# Fitting a helical minibinder to a YdhG-like protein

The target was a YdhG-like domain-containing protein from Bacteroidota, possibly just one domain of the full chain. The site spanned several strands, with aromatic and other nonpolar side chains bordered by loops, a helical stretch and many basic residues.

Target sequence: MASEIAELDNYYLKHPEPIQGCLLALKSIILAADKEISHERIYQIPFFCYKGKKLCFLWVNRKKLLLGFVEDKSLFPKIPGVRSKDQFSTMIIDPNADLPLEIILKNLQDGIAKYDRL

Starting binder, 63 residues: SNMTEDEKVARAREILEEAHAEGLSFDQGMAKVMAFLDEHPVTAETPVRVLVVAEEFEEEHGQ

This is the structural model for those sequences.
């Protein structure tokens, strides 16, 4: 538990500017969207969970900053031959540009509303 | 490297399977996957495909 918190904080701090500042801004925006959002380390990256369910994640790979949103898996039937690649939708965030806040907030609220209806 | 994106995703699954066979935790296996992805240029979709693999692997092994 304590080492997971330290590893999660380190994920943000290990990146150079402007990526680090952008990640921290996104973290703040996501956590502020709802009091039931928790910050967790899953698959080695920062995940944000709503009432214990994965909502979104932040991932930096080689300088590309991805903000990913978890699709509601309970609405996708498991059909043989159908891949589960649509479990996430992602957007690339340009750390040198203004954040697309309207889109980010809409996606967060859509995810929260989906979970609240379950 | 001359690896295709499909081969990179397949390698990620192999890494998880190898780590599991060695008795490593899922988190330790993912650390190896992330190191692999840091060493190889990937398209924007490949990281998402790897997360799908990770979730499928987790479901198969009850982790």
């Amino acid at each position: 538990m304590a080492s997971e918190i330290a590893e999660l904080d380190n994920y943000y701090l290990k990146h150079p500017e402007p990526i680090q500042g952008c990640l921290l801004a996104l973290k703040s925006i996501i956590l502020a969207a709802d009091k039931e959002i928790s910050h967790e380390r899953i698959y080695q990256i920062p995940f944000f969970c709503y009432k214990g369910k994965k909502l979104c994640f932040l991932w930096v790979n080689r300088k590309k900053l991805l903000l990913g949103f978890v699709e509601d898996k309970s609405l996708f039937p498991k059909i043989p031959g159908v891949r589960s690649k649509d479990q996430f939708s992602t957007m690339i965030i340009d750390p040198n540009a203004d954040l697309p806040l309207e889109i980010i907030l809409k996606n967060l609220q859509d995810g929260i509303a989906k979970y609240d209806r379950l | 490297s001359n690896m295709t994106e499909d081969e990179k995703v397949a390698r990620a699954r192999e890494i998880l399977e190898e780590a599991h066979a060695e008795g490593l935790s899922f988190d330790q296996g993912m650390a190896k996957v992330m190191a692999f992805l840091d060493e190889h240029p990937v398209t924007a979709e490949t990281p998402v495909r790897v997360l799908v693999v990770a979730e499928e692997f987790e479901e198969e092994h009850g982790q």

The binder met this surface with helices 2 and 3 and the loop between them. Helix 2 ran past the target's Arg41, Tyr43, Gln44 and Trp59, while helix 3 covered its Phe57 and Phe88. All structures and mutational effects described here were computed, not measured.

## Round 1: Asp27 and His40

The first mutations were aspartate 27 to tyrosine and histidine 40 to glutamine. Asp27, in helix 2, formed a salt bridge with target Arg41 and hydrogen-bonded to Gln44, while the loop residue His40 only grazed target Arg62. Predicted target engagement fell sharply, and the starting design stayed. Tyr27 still hydrogen-bonded to both partners, and Gln40 made a backbone hydrogen bond with target Asn61. A neutral ring cannot balance an arginine's charge, which may explain the loss, although the mutations were not separated.

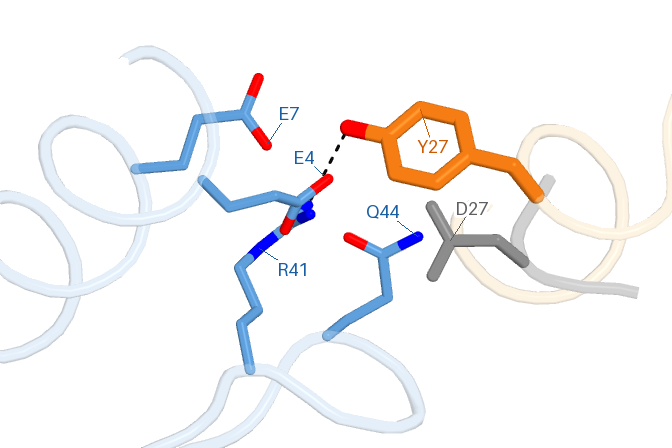
Aspartate 27 to tyrosine near target Arg41 and Gln44, with the old side chain gray, the new one orange and target residues blue. Each close-up shows one of several predicted models, with close polar atoms joined by dashes; the text follows the consensus of the predictions, so the two can differ.

## Round 2: Leu51 and Glu55

Helix 3 received leucine 51 to glutamine and glutamate 55 to leucine. Leu51 lay among the target's Tyr43, Ile45, Phe57, Trp59 and Phe88, and Glu55 paired with its Lys73. The variant was predicted to bind far more weakly and was dropped. It could not be placed reliably on the target, so its contacts are unknown. Burying an amide among nonpolar groups and removing a salt bridge are both plausible costs.

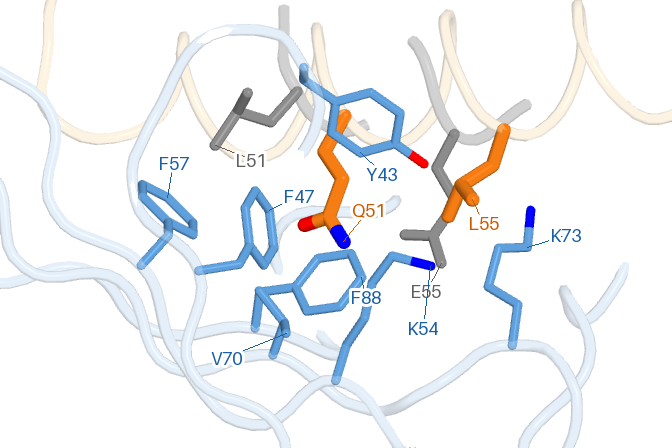
Leucine 51 to glutamine and glutamate 55 to leucine, with target Tyr43, Phe57, Lys73 and Phe88.

## Round 3: Met30 and Glu55

Glutamate 55 to leucine, again replacing the partner of target Lys73, came with methionine 30 to tyrosine. Met30, in helix 2, rested on target Tyr43. Computed binding decreased, and neither mutation was kept. Leu55 nestled against the target's Tyr43, Phe76 and Phe88, and Tyr30 reached its Tyr43 and Gln44. However, binder Asp27 lost its bonds to Arg41 and Gln44, so the added packing apparently did not repay the missing polar contacts.

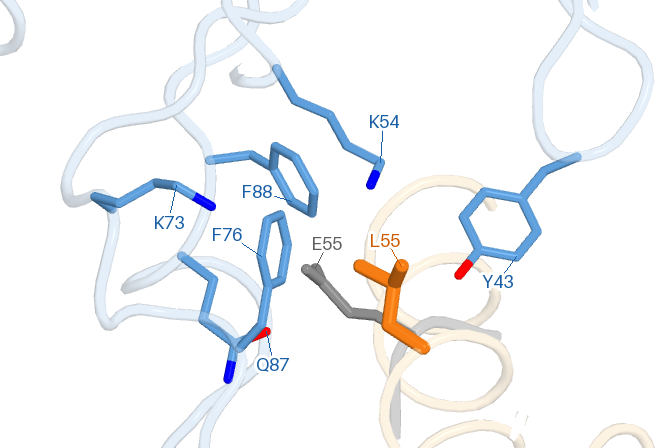
Glutamate 55 to leucine, with target Tyr43, Lys73, Phe76 and Phe88.

## Round 4: Pro47 and Glu60

Next came proline 47 to phenylalanine and glutamate 60 to arginine, both in helix 3. Pro47 touched target Trp59 and Leu66, whereas Glu60 had no lasting contact. The pair helped predicted binding and became the best design so far. The new phenylalanine lay against the target's Ile45, Phe57 and Trp59, while binder Leu51 withdrew from Ile45 and Trp59. A large ring probably filled this nonpolar patch better than proline. Arg60 stayed clear of the target, though an indirect contribution cannot be excluded.

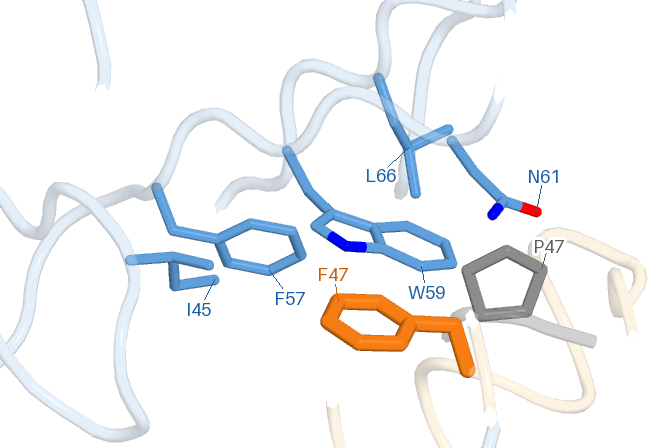
Proline 47 to phenylalanine, with target Ile45, Phe57, Trp59 and Leu66.

## Round 5: Met34

The only mutation was methionine 34 to glutamine, where helix 2 leaned on target Gln44 and Trp59. The model indicated a better binder, and this became the best design so far. Gln34 stayed against Gln44 and added hydrogen bonds to Trp59 and the backbone of target Tyr43. Glutamine has roughly methionine's reach, but its amide can both donate and accept hydrogen bonds, which seems to suit this partly polar spot.

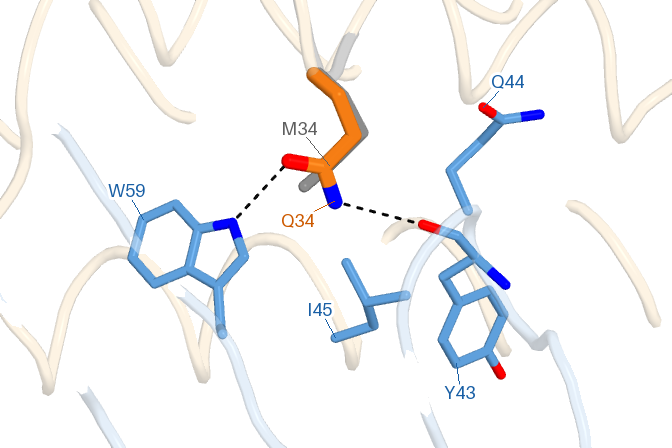
Methionine 34 to glutamine, with target Tyr43, Gln44 and Trp59.

## Round 6: Thr43

Threonine 43 to serine altered a binder loop residue that just brushed target Lys64. In a word, the prediction was neutral, and threonine stayed. Serine made the same glancing contact, so the missing methyl group had presumably contributed little.

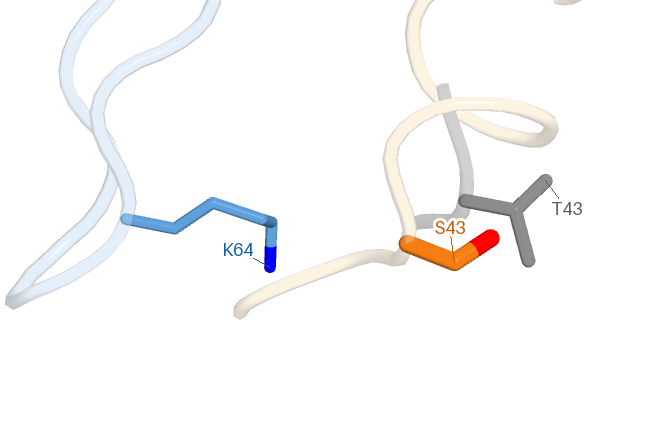
Threonine 43 to serine beside target Lys64.

## Round 7: Ala31

Alanine 31 to proline changed a helix 2 residue lying against target Gln44. Modelled engagement was greatly reduced, and the mutation was discarded. Pro31 still touched Gln44, but binder Asp27 lost its bonds to Arg41 and Gln44. Proline lacks the backbone NH that would bond to residue 27, one turn earlier, so it probably distorted the helix carrying that aspartate.

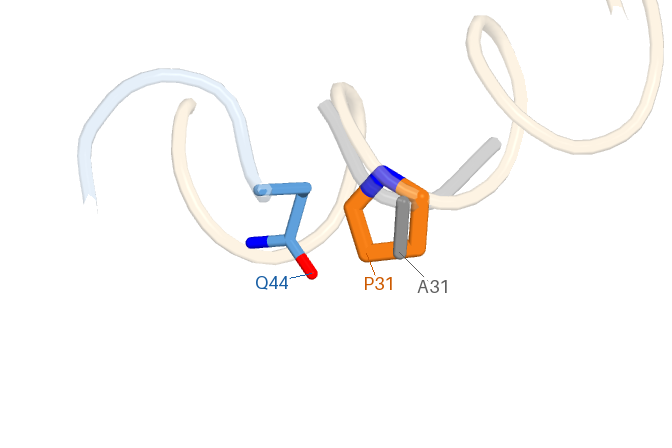
Alanine 31 to proline beside target Gln44.

## Round 8: Ala10

Alanine 10 to lysine fell in helix 1, away from the interface. The variant was expected to bind about as strongly as the best design so far and was not adopted. Lys10 found no partner on the target either, consistent with the lack of effect.

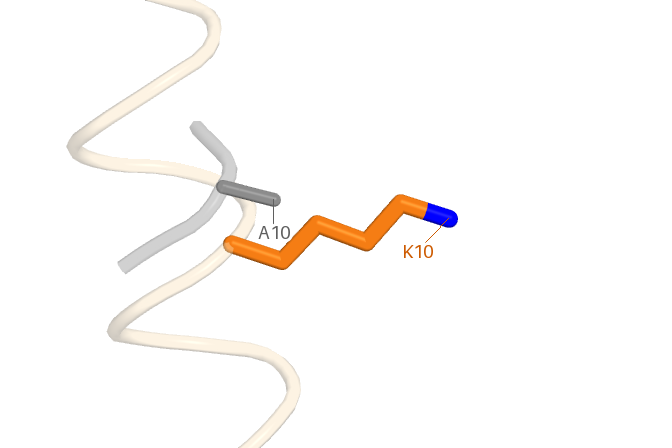
Alanine 10 to lysine, with no target residue near enough to draw.

## Round 9: Asp27 and Glu55

Aspartate 27 to phenylalanine was combined with glutamate 55 to aspartate. Asp27 bonded to target Arg41 and Gln44, with the like-charged Glu4 nearby. Glu55 now lay against target Lys85, close to Asp86. Predicted binding showed a large decrease, and the pair was dropped. Asp55 found the target's Tyr43, Lys73 and Phe76, but Phe27 retained only a backbone hydrogen bond with Gln44. As in round 1, the lost pairing with Arg41 was a likely cause.

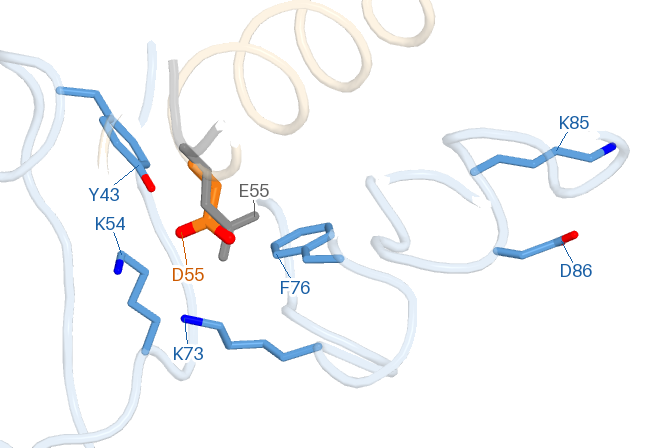
Glutamate 55 to aspartate, with target Tyr43, Lys73, Phe76, Lys85 and Asp86.

## Round 10: Phe26 and Pro41

This round paired phenylalanine 26 to methionine with proline 41 to threonine. Phe26, in helix 2, touched target Tyr43, and Pro41, in the loop, touched target Arg62. Together they helped modelled binding, giving a new best design so far. Met26 kept the Tyr43 contact, and Thr41 only skimmed target Asn61 and Arg62. Around it, however, binder Glu39 and His40 gained backbone hydrogen bonds with Arg62 and Asn61 respectively, and Val42 settled against Asn61. Removing proline's constraint may have let the loop fit more closely, though neither mutation was tested alone.

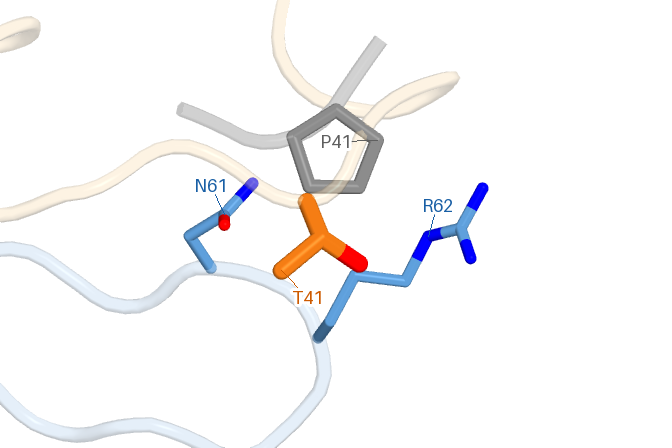
Proline 41 to threonine, with target Asn61 and Arg62.

## Round 11: Thr41 and Val42

The loop received threonine 41 to leucine and valine 42 to lysine. Thr41 made only light contact, whereas Val42 sat against target Trp59 and Asn61 and made backbone hydrogen bonds with Asn61 and Lys64. The model pointed to a much poorer binder, which was set aside. Leu41 reached Trp59 and Arg62, but Lys42 lost the valine's contacts and brought its positive charge near target Arg62. Binder Leu37 and His40 also let go of Asn61. Repulsion and lost packing probably unseated the loop.

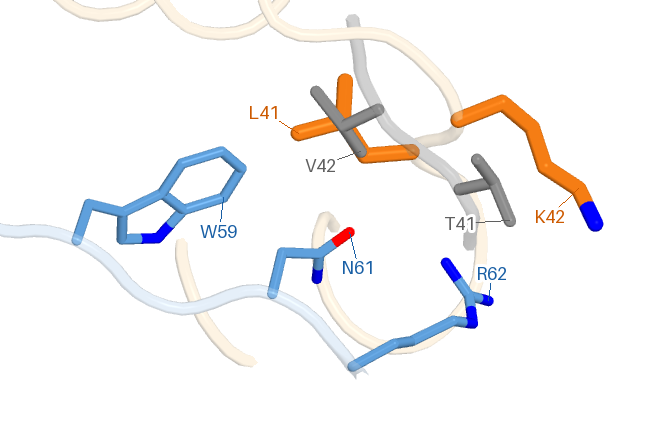
Threonine 41 to leucine and valine 42 to lysine, with target Trp59, Asn61 and Arg62.

## Round 12: His40

Histidine 40 to glutamine returned alone, with His40 now making a backbone hydrogen bond to target Asn61. The computed verdict was neutral, and histidine stayed. Gln40 preserved the bond, as one would expect of a main-chain interaction. This suggests that the position 27 mutation caused the loss in round 1, although the background differed.

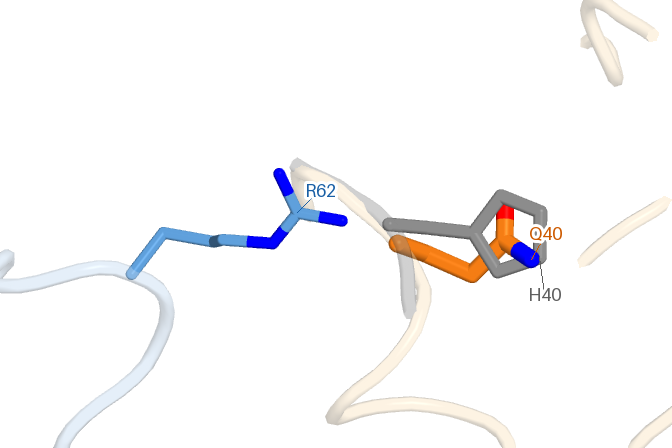
Histidine 40 to glutamine near target Arg62.

## Round 13: Gln34 and Leu51

Glutamine 34 to serine accompanied leucine 51 to phenylalanine. Gln34 hydrogen-bonded to target Tyr43 and Trp59, and Leu51 lay against target Phe57 and Phe88. Predicted engagement dropped steeply, and neither mutation was retained. Ser34, apparently too short for those bonds, merely grazed Gln44. Phe51 touched the target's Tyr43, Phe47, Lys54, Phe76 and Phe88, but binder Leu37 left Trp59 and Val52 left Ser84. The larger ring may have displaced its neighbors, though either mutation could be responsible.

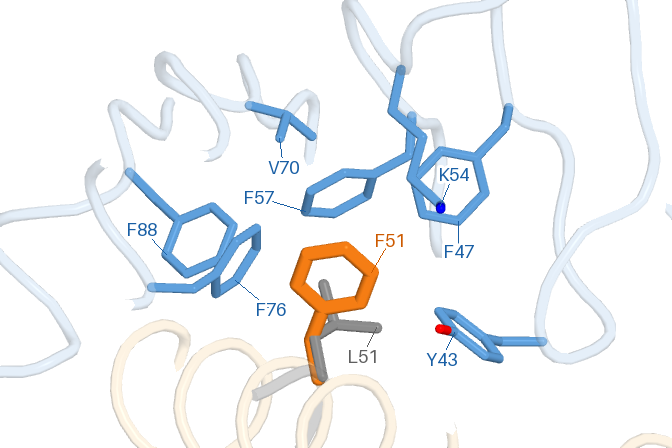
Leucine 51 to phenylalanine, with target Tyr43, Phe47, Phe57, Phe76 and Phe88.

## Round 14: Met30

Methionine 30 to tryptophan enlarged a side chain resting on target Tyr43. The variant was predicted to bind much less strongly and was dropped. Trp30 contacted Tyr43 and Gln44 and hydrogen-bonded to the Tyr43 backbone. Meanwhile, binder Met26 left Tyr43, and Asp27 lost its salt bridge with Arg41 and a hydrogen bond to Gln44. Tyrosine here had coincided with a similar disruption, suggesting that bulky rings push this part of helix 2 out of position.

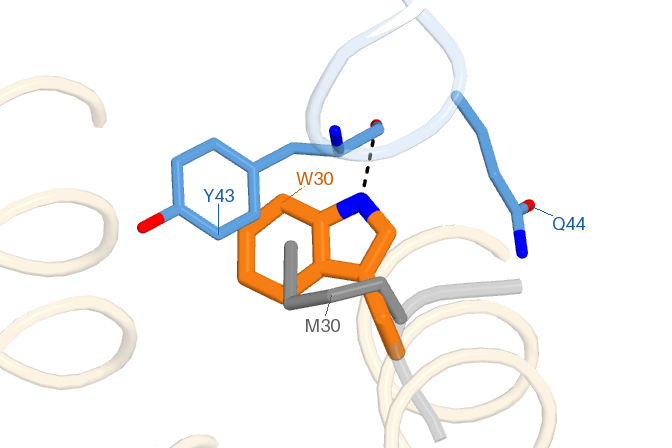
Methionine 30 to tryptophan, with target Tyr43 and Gln44.

## Round 15: Val42 and Glu55

Valine 42 to proline came with glutamate 55 to tyrosine. Val42 held the loop against target Trp59, Asn61 and Lys64, while Glu55 now touched target Tyr43 and paired with Lys54. Modelled binding decreased, so the best design so far stood. Pro42 kept Trp59 and Lys64, but both it and binder His40 lost their bonds to Asn61. Tyr55 lay against target Phe76 with no salt bridge. Proline's missing NH and tyrosine's missing charge could each have contributed.

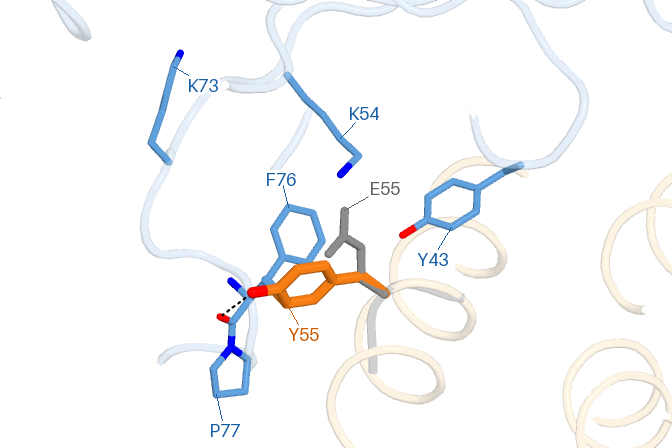
Glutamate 55 to tyrosine, with target Tyr43, Lys54 and Phe76.

## Round 16: Met26 and Ala54

Methionine 26 to phenylalanine restored the starting residue, alongside alanine 54 to valine in helix 3. Both positions touched target Tyr43. The pair neither helped nor hurt predicted binding and was not kept. Both replacements maintained that contact and binder Leu51 regained it, while Glu55 lost its salt bridge with Lys54. These positions seemed tolerant of modest nonpolar changes, hinting that the round 10 gain owed more to the loop.

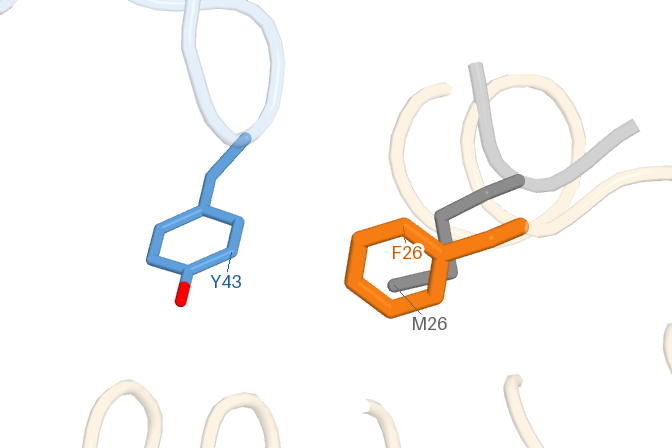
Methionine 26 to phenylalanine beside target Tyr43.

## Round 17: Thr41 and Leu51

Threonine 41 to valine was paired with leucine 51 to methionine. Thr41 lay lightly against target Asn61 and Arg62, and Leu51 against target Phe57 and Phe88. The prediction was a poorer binder, and it was not adopted. Val41 leaned on Arg62, while Met51 touched the target's Tyr43, Phe47 and Phe88 but not Phe57. The contacts do not clearly explain the decline.

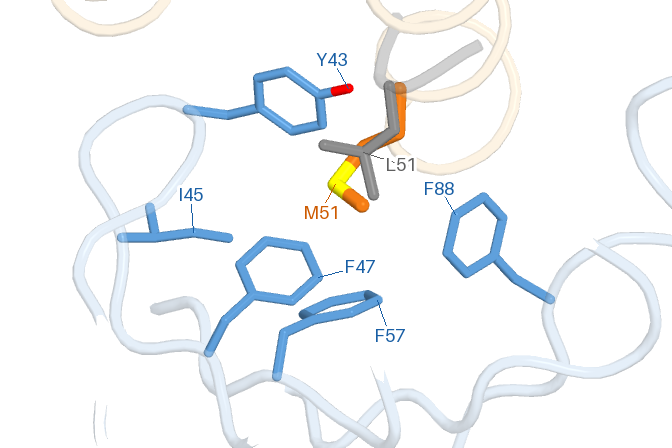
Leucine 51 to methionine, with target Tyr43, Phe47, Phe57 and Phe88.

## The final design

The overall best came from round 10. It carried phenylalanine 26 to methionine, methionine 34 to glutamine, proline 41 to threonine, proline 47 to phenylalanine and glutamate 60 to arginine. Its interface was modelled with confidence, and its predicted binding was far better than the starting design's.

Final sequence: SNMTEDEKVARAREILEEAHAEGLSMDQGMAKVQAFLDEHTVTAETFVRVLVVAEEFEERHGQ

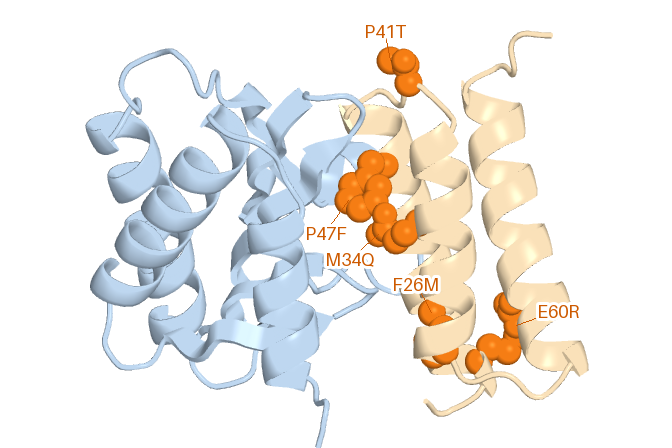
The final complex, with the target pale blue, the binder pale orange and side chains that differ from the start as orange spheres.

## What this target wants

The predictions favor a nonpolar center with well-placed polar contacts around it. On binder helix 3, that means an aromatic ring at 47 against target Ile45, Phe57 and Trp59, and leucine at 51 against Phe57 and Phe88. Glutamate at 55 is the safer choice near the target's lysines, although its partner varied and it was never mutated alone.

On helix 2, they favor aspartate at 27 for target Arg41 and Gln44, methionine at 30 against Tyr43, alanine at 31, and glutamine at 34 to reach Trp59 and the Tyr43 backbone. The loop appears to do best with threonine at 41 and valine at 42, its backbone following target Asn61, Arg62 and Lys64. Binder positions 10, 40 and 43 tolerated the substitutions tried.

The predictions argue against bulky rings at 27 or 30, proline at 31, and probably lysine or proline at 42. Above all, they discourage gaining contacts at one residue by breaking its neighbors' bonds, particularly those of binder Asp27 and the loop backbone.